The target is the tail terminator from Archangiaceae.

Target sequence: MSRLKDVELDVARLLEAAGLGTLADGLPTLYAGPYPPGAPDAFIACRFSGGEKPEKYLANAGTALHRCTVTVLVRAARGPDGYSEGSARARAAWEVLYDAHPPGYVRVDVEDGGPTHLGEDEAGRPRWSINVSIAYSSRS

Starting minibinder sequence: SEEVEREVRKFRRDMRDAILVALLDFANILREGGENAEELLRQRGRLAAEFMMRIVERFLRALASR

This is the structural model for those sequences.
Amino acid sequence: MSRLKDVELDVARLLEAAGLGTLADGLPTLYAGPYPPGAPDAFIACRFSGGEKPEKYLANAGTALHRCTVTVLVRAARGPDGYSEGSARARAAWEVLYDAHPPGYVRVDVEDGGPTHLGEDEAGRPRWSINVSIAYSSRS
Amino acid sequence: SEEVEREVRKFRRDMRDAILVALLDFANILREGGENAEELLRQRGRLAAEFMMRIVERFLRALASR
């Protein structure tokens, strides 16, 4: 069994359960990891954005404490309606993650007081990010 | 100072994580029971304390290094 949790997928599933998109089907609006060029203008993607070396806690029992960050990217369609809808979706995602207590995790915390607006991409589509601080334990 | 405040926040987070890991381990031992549960809890308690002490030592070193 792998020591590493699929934190990208686990975070994406929290958002899917809250109705903020879908991972399945032909044109998903939620992504765990990379998203293809054909992704819709409006989507949420969850990306592992860094982690600390695990700390061994019970070395003879094979337990380690893992700490990492997942960045949640919210993109919306260009224009004022897209911005308004995207801003609302980003705030909703932040609130879901703020209250999240998924089983098997020691800690899931948002790092900031709300989504961070990142400006627009090359196509004029607005984007927001939410940095999620995560801790979980593993056993060998 | 900002550096001290940052170190205090990191210490609080690290210690909270360590406490929660330990409490989950203790709860598992109690749930499984067995004749050796008390002795196992003492052993795991000592290991948890050692882990927490490493967090304290890192914090103190970080403060001493300015």

All structures and binding effects described here are computed predictions, not experimental findings.

## Mutant 1: R13K

According to the prediction, R13K makes the binder worse at holding the target. Lysine keeps the positive charge at this first-helix position but lacks arginine's guanidinium group. Neither design is placed reliably on the target, so contacts cannot explain the decline.

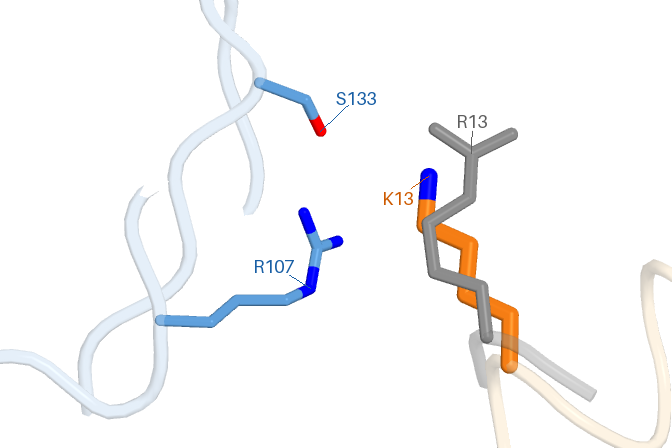
R13K near target R107 and S133, with the old side chain in gray, the new one in orange and target residues in blue. Only one of the repeated predictions is pictured each time, with dashes for its possible hydrogen bonds; a bond that most other predictions lack is treated as absent in the text.

## Mutant 2: R16N

Under R16N, predicted binding is essentially unchanged. A short, neutral amide replaces a long, charged side chain on the first helix, but the binder's placement stays uncertain, leaving no contacts to compare. The starting design is retained.

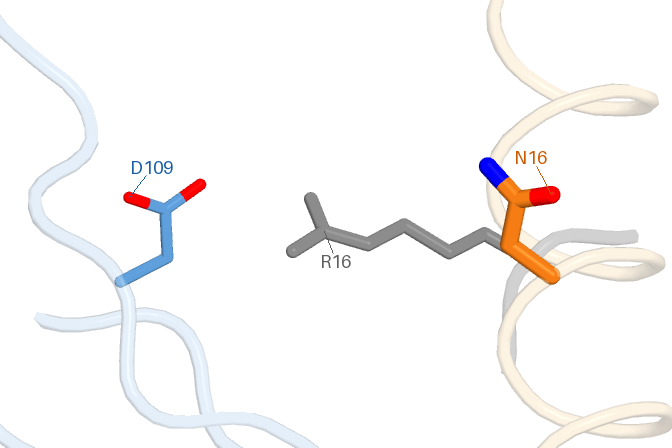
R16N beside target D109.

## Mutant 3: A18D

In this model, A18D appears to leave the binder worse at binding the target. Aspartate favors helical structure less than alanine and may unsettle the first helix, although neither design docks clearly enough to reveal a cause.

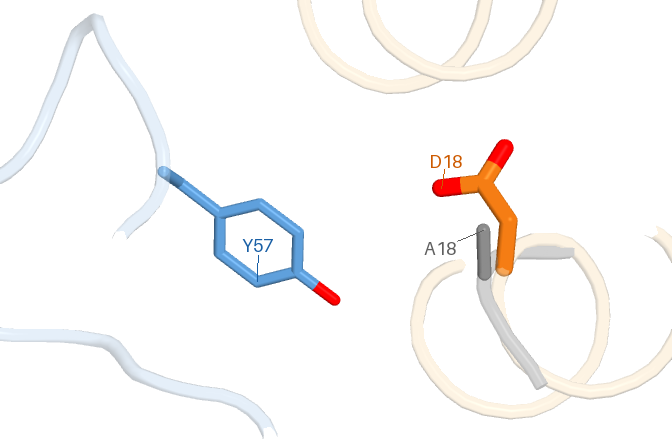
A18D with target Y57.

## Mutant 4: V21L

With V21L in place, the binder is expected to bind the target far better. A well-defined complex emerges, in which L21 on the first helix rests against target Y57, L65, V106 and S137. Leucine reaches farther than valine and suits a helix better, so it probably fills this largely hydrophobic patch more effectively. The mutant becomes the best design so far.

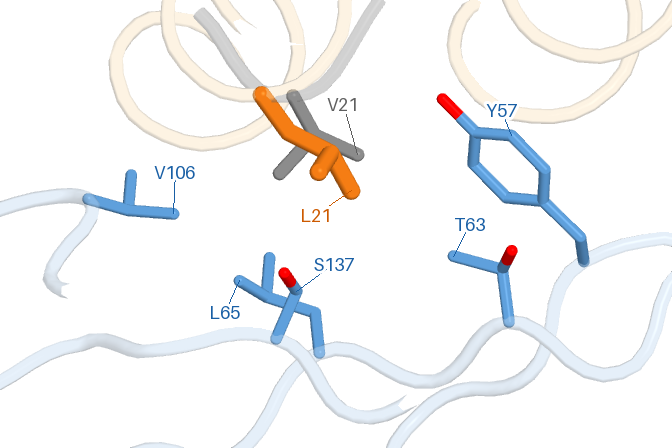
V21L among target Y57, T63, L65, V106 and S137.

## Mutant 5: L24M

With L24M added, modelled binding is weaker than for the best design so far. Leucine at this first-helix position touches target V106, and methionine extends to G104 and Y105 as well. However, binder L21 loses target L65, while binder R44 loses its packing against target Y57 and its hydrogen bond to T63. These losses may outweigh the local gain.

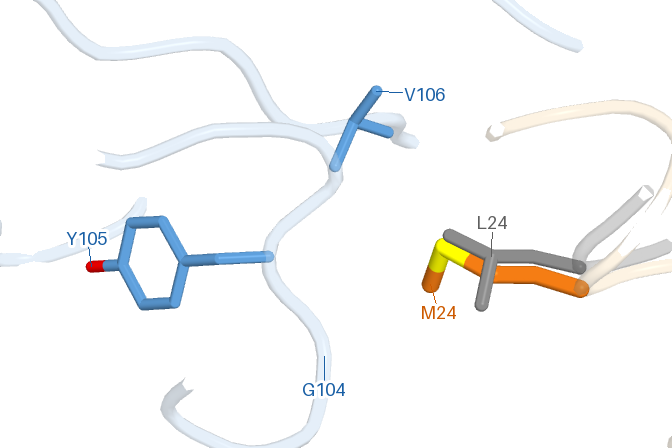
L24M beside target G104, Y105 and V106.

## Mutant 6: D17R

The prediction is that D17R makes the binder far worse at holding the target. From the first helix, D17 forms salt bridges with R67 and R107 on the target's strands. Arginine would bring positive charge to this already positive patch, a likely reason why the mutant has no dependable binding mode.

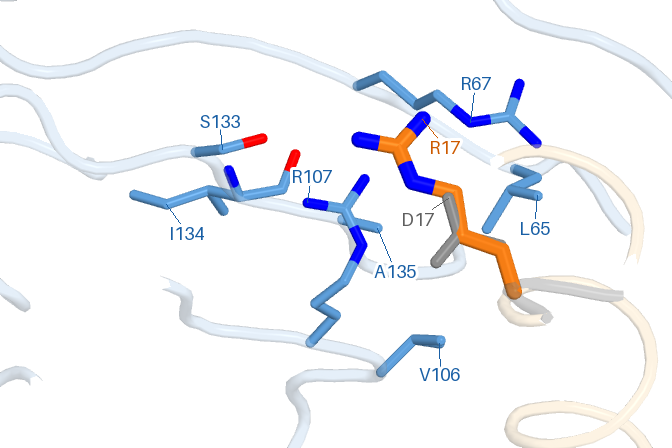
D17R overlaid on the earlier pose, with nearby target residues including L65, R67, V106 and R107.

## Mutant 7: D17L+A22R+L47G

Under D17L+A22R+L47G, computed binding is severely impaired, and the binder's position becomes uncertain. Leucine cannot form the salt bridges of D17, arginine adds bulk where A22 only grazes target Y57, and glycine removes the second-helix side chain that lies against target Y57 and A61. Any of these could contribute.

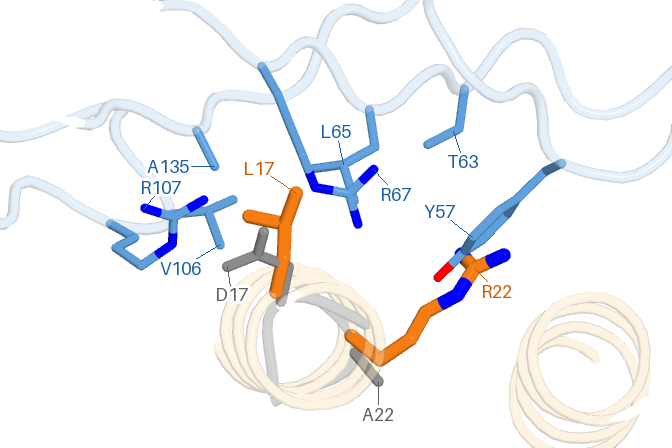
D17L and A22R overlaid on the earlier pose, with target residues including Y57, R67 and R107.

## Mutant 8: R13Q+R44W+E50V

In the model, R13Q+R44W+E50V leaves the binder far worse at binding, with no settled placement. Beforehand, binder R13 forms a salt bridge with target E52, binder R44 engages target Y57 and T63, and binder E50 only brushes target L58. Losing the arginine contacts is a plausible cause, but the individual effects cannot be separated.

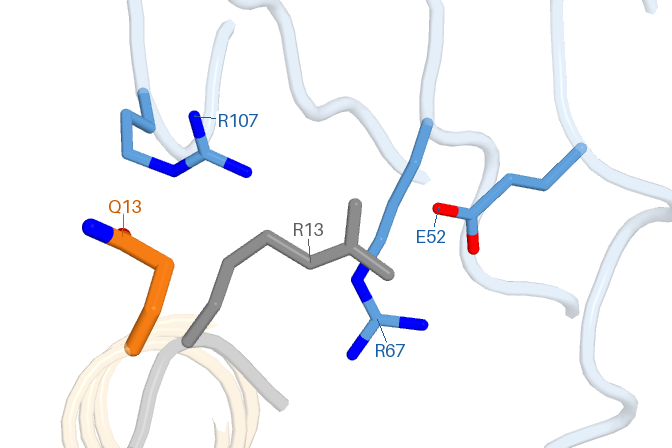
R13Q with target E52, R67 and R107.

## Mutant 9: Q43E

With Q43E, the binder is expected to bind about as well as before. Neither side chain makes lasting contact with the target from this second-helix position, which may explain why the added charge is tolerated. V21L alone remains the best design so far.

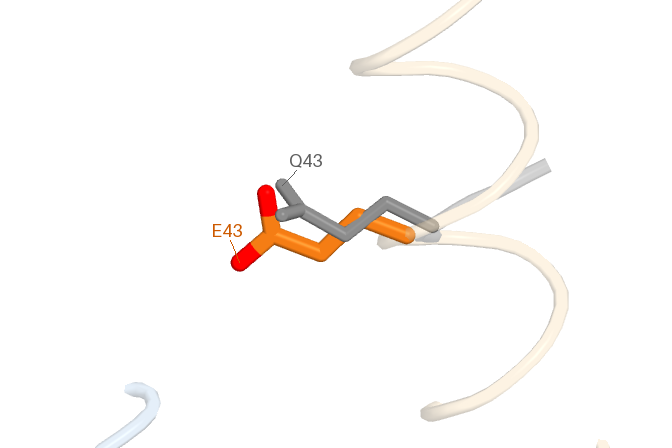
Q43E, with no target residue close enough to be drawn.

## Mutant 10: R58K

With R58K in place, predicted binding is weaker than for the best design so far. Both residues form a salt bridge from the second helix to target E55, and binder D14 gains packing against target R67. The contacts therefore do not account for the decline.

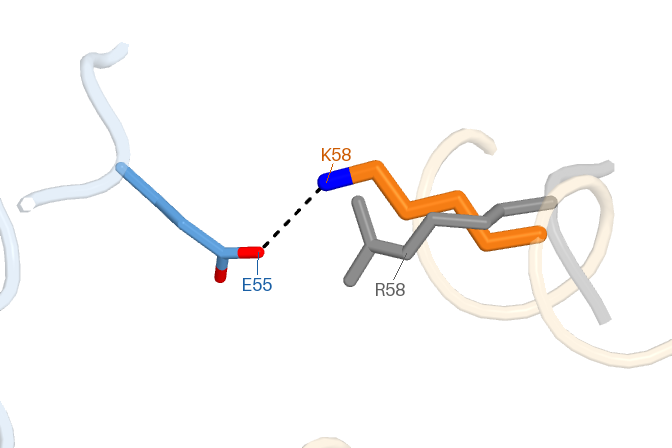
R58K beside target E55.

## Mutant 11: R44K

According to the prediction, R44K makes the binder much worse at holding the target. On the second helix, R44 lies against target Y57 and hydrogen-bonds to T63, whereas lysine scarcely reaches T63. Binder F51 also loses contact with target K56. Since the charge is unchanged, arginine's reach and flat, hydrogen-bonding guanidinium group seem to be what matters.

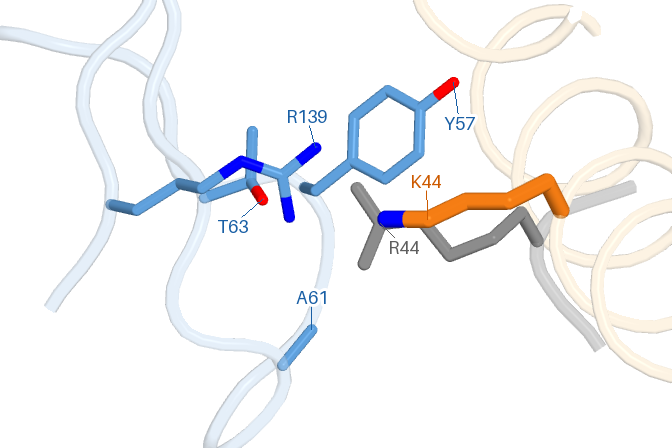
R44K among target Y57, A61, T63 and R139.

## Mutant 12: F51Y

Modelled binding under F51Y is impaired. From the second helix, F51 nestles against target E55, K56, Y57 and L65. Tyrosine adds a hydrogen bond to E55 but gives up K56 and L65. Binder L21, R44 and L47 also lose their respective interactions with target L65, T63 and Y57, suggesting that accommodating the hydroxyl disturbs the surrounding fit.

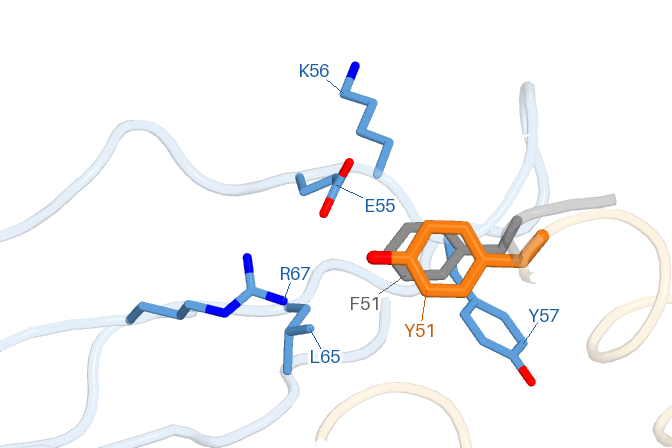
F51Y with target E55, K56, Y57, L65 and R67.

## Mutant 13: R13N+R16K+R44E

In this model, R13N+R16K+R44E appears to leave the binder far worse at binding, and no reliable complex forms. The replaced arginines supply salt bridges to target E52 and D109, from R13 and R16 respectively, and the R44 contacts with target Y57 and T63. Glutamate at 44 might in principle attract nearby target R139, but any such benefit is insufficient in this combination.

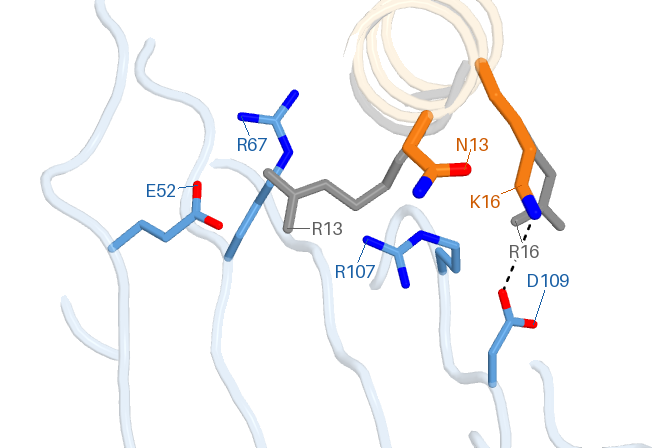
R13N and R16K with target E52, R67, R107 and D109.

## Mutant 14: D17F

With D17F, the binder is expected to bind far worse, and its docking becomes ambiguous. Phenylalanine is bulky and cannot form salt bridges with target R67 and R107. Taken with D17R, this suggests that the site needs a small, negatively charged residue, and that merely avoiding positive charge is not enough.

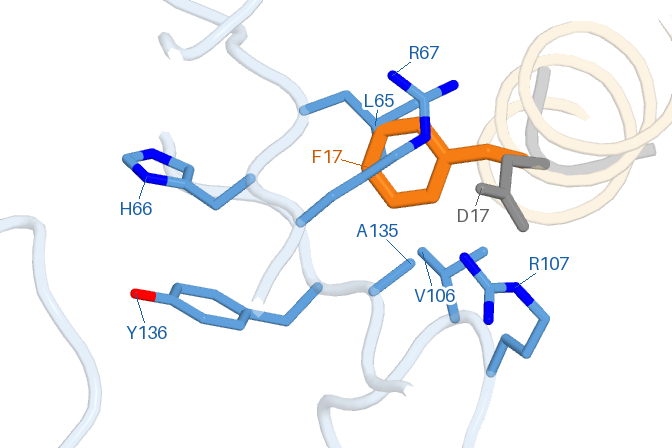
D17F overlaid on the earlier pose, with target residues including R67, V106, R107 and A135.

## Mutant 15: L47P

With L47P in place, computed binding is weaker than for the best design so far. Proline touches target L58 instead of Y57 and A61, while binder L21 loses target L65 and binder R44 loses its interactions with target Y57 and T63. Lacking a backbone amide hydrogen, proline may distort the second helix and displace these neighbors.

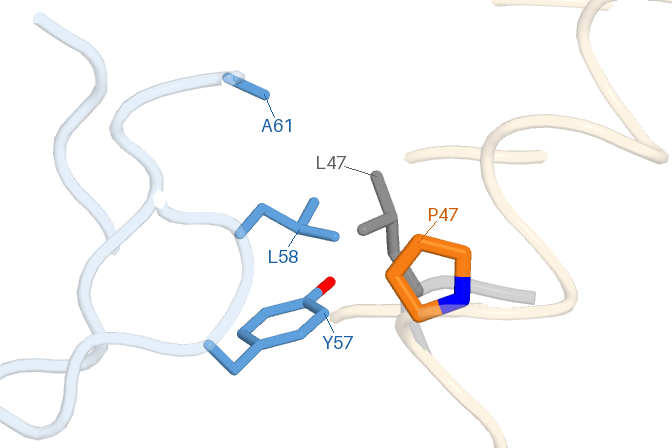
L47P beside target Y57, L58 and A61.

## Mutant 16: D14E+L24V+L47F

D14E+L24V+L47F is predicted to make the binder far worse at holding the target, leaving its placement unresolved. Before the change, binder D14 forms a salt bridge with target R67, L24 meets target V106, and L47 meets target Y57 and A61. Each substitution preserves charge or hydrophobicity, so altered size or shape is the likely problem, though no single position can be blamed.

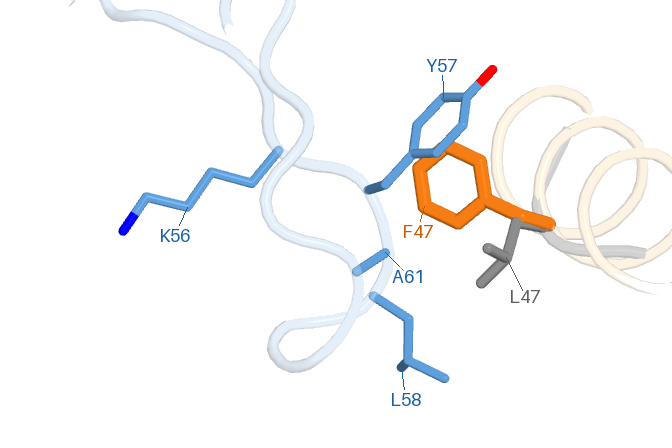
L47F overlaid on the earlier pose, with target K56, Y57, L58 and A61.

## Mutant 17: L20Q+L24M+N28D

Under L20Q+L24M+N28D, predicted binding is improved. Along the first helix, Q20 keeps leucine's contact with target V106, M24 spreads across target G104, Y105 and V106, and position 28 still makes no persistent contact. Binder R54 gains a salt bridge to target E55, binder D17 shifts its packing from target R67 to V106, and binder R16 stops packing against target R107.

Because L24M alone is unfavorable, the gain appears to depend on L20Q, N28D or both, possibly acting together with the methionine. All three are carried forward alongside V21L.

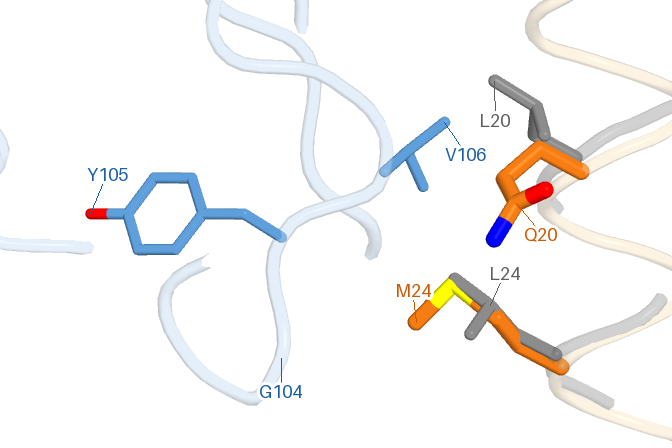
L20Q and L24M with target G104, Y105 and V106.

## Mutant 18: Q20R+D28N+L47E

In the model, Q20R+D28N+L47E leaves the binder worse at binding than the best design so far. Binder R20 still touches target V106 and position 28 remains without a stable partner, while binder E47 keeps target Y57 but loses A61. Placing a charge at a hydrophobic contact may be costly, although L47E is not tested alone. These substitutions are not kept.

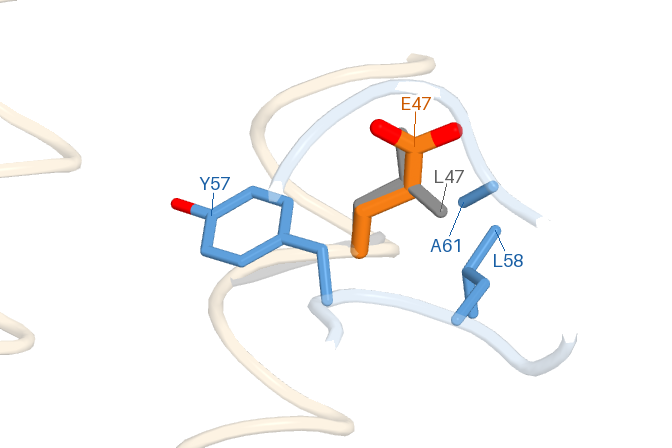
L47E beside target Y57, L58 and A61.

## The final design

The best design overall is mutant 17, which carries L20Q+V21L+L24M+N28D relative to the start. It has a confidently modelled interface and is predicted to bind far better than the starting design.

Final sequence: SEEVEREVRKFRRDMRDAIQLALMDFADILREGGENAEELLRQRGRLAAEFMMRIVERFLRALASR

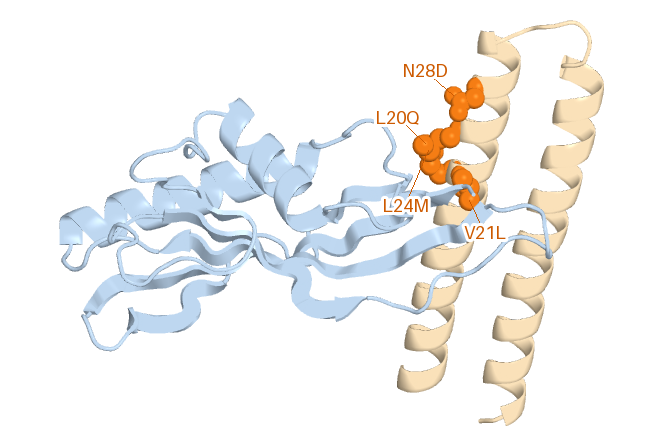
The final complex, with the target in pale blue, the binder in pale orange and side chains that differ from the start as orange spheres.

The predictions favor a closely fitted hydrophobic center around target Y57 and L65. Leucine at binder position 21 has the clearest support, accompanied by leucine at 47 and phenylalanine at 51, with arginine at 44 reaching target Y57 and T63. Near target V106, binder M24 is favored only in the company of Q20 and D28.

Around this center, the predictions favor complementary charges, above all aspartate at binder position 17 facing target R67 and R107. In the final model, binder D14 and D25 pair with target R67 and R139, binder R13 and R16 with target E52 and D109, and binder R54 and R58 both with target E55, although not every pair is tested individually.

The changes to avoid are positive or bulky hydrophobic residues at binder position 17, proline at 47, tyrosine at 51, and lysine in place of arginine at 44 or 58. Against this target, even conservative substitutions can weaken predicted binding, and a new local contact may not repay the loss of others nearby.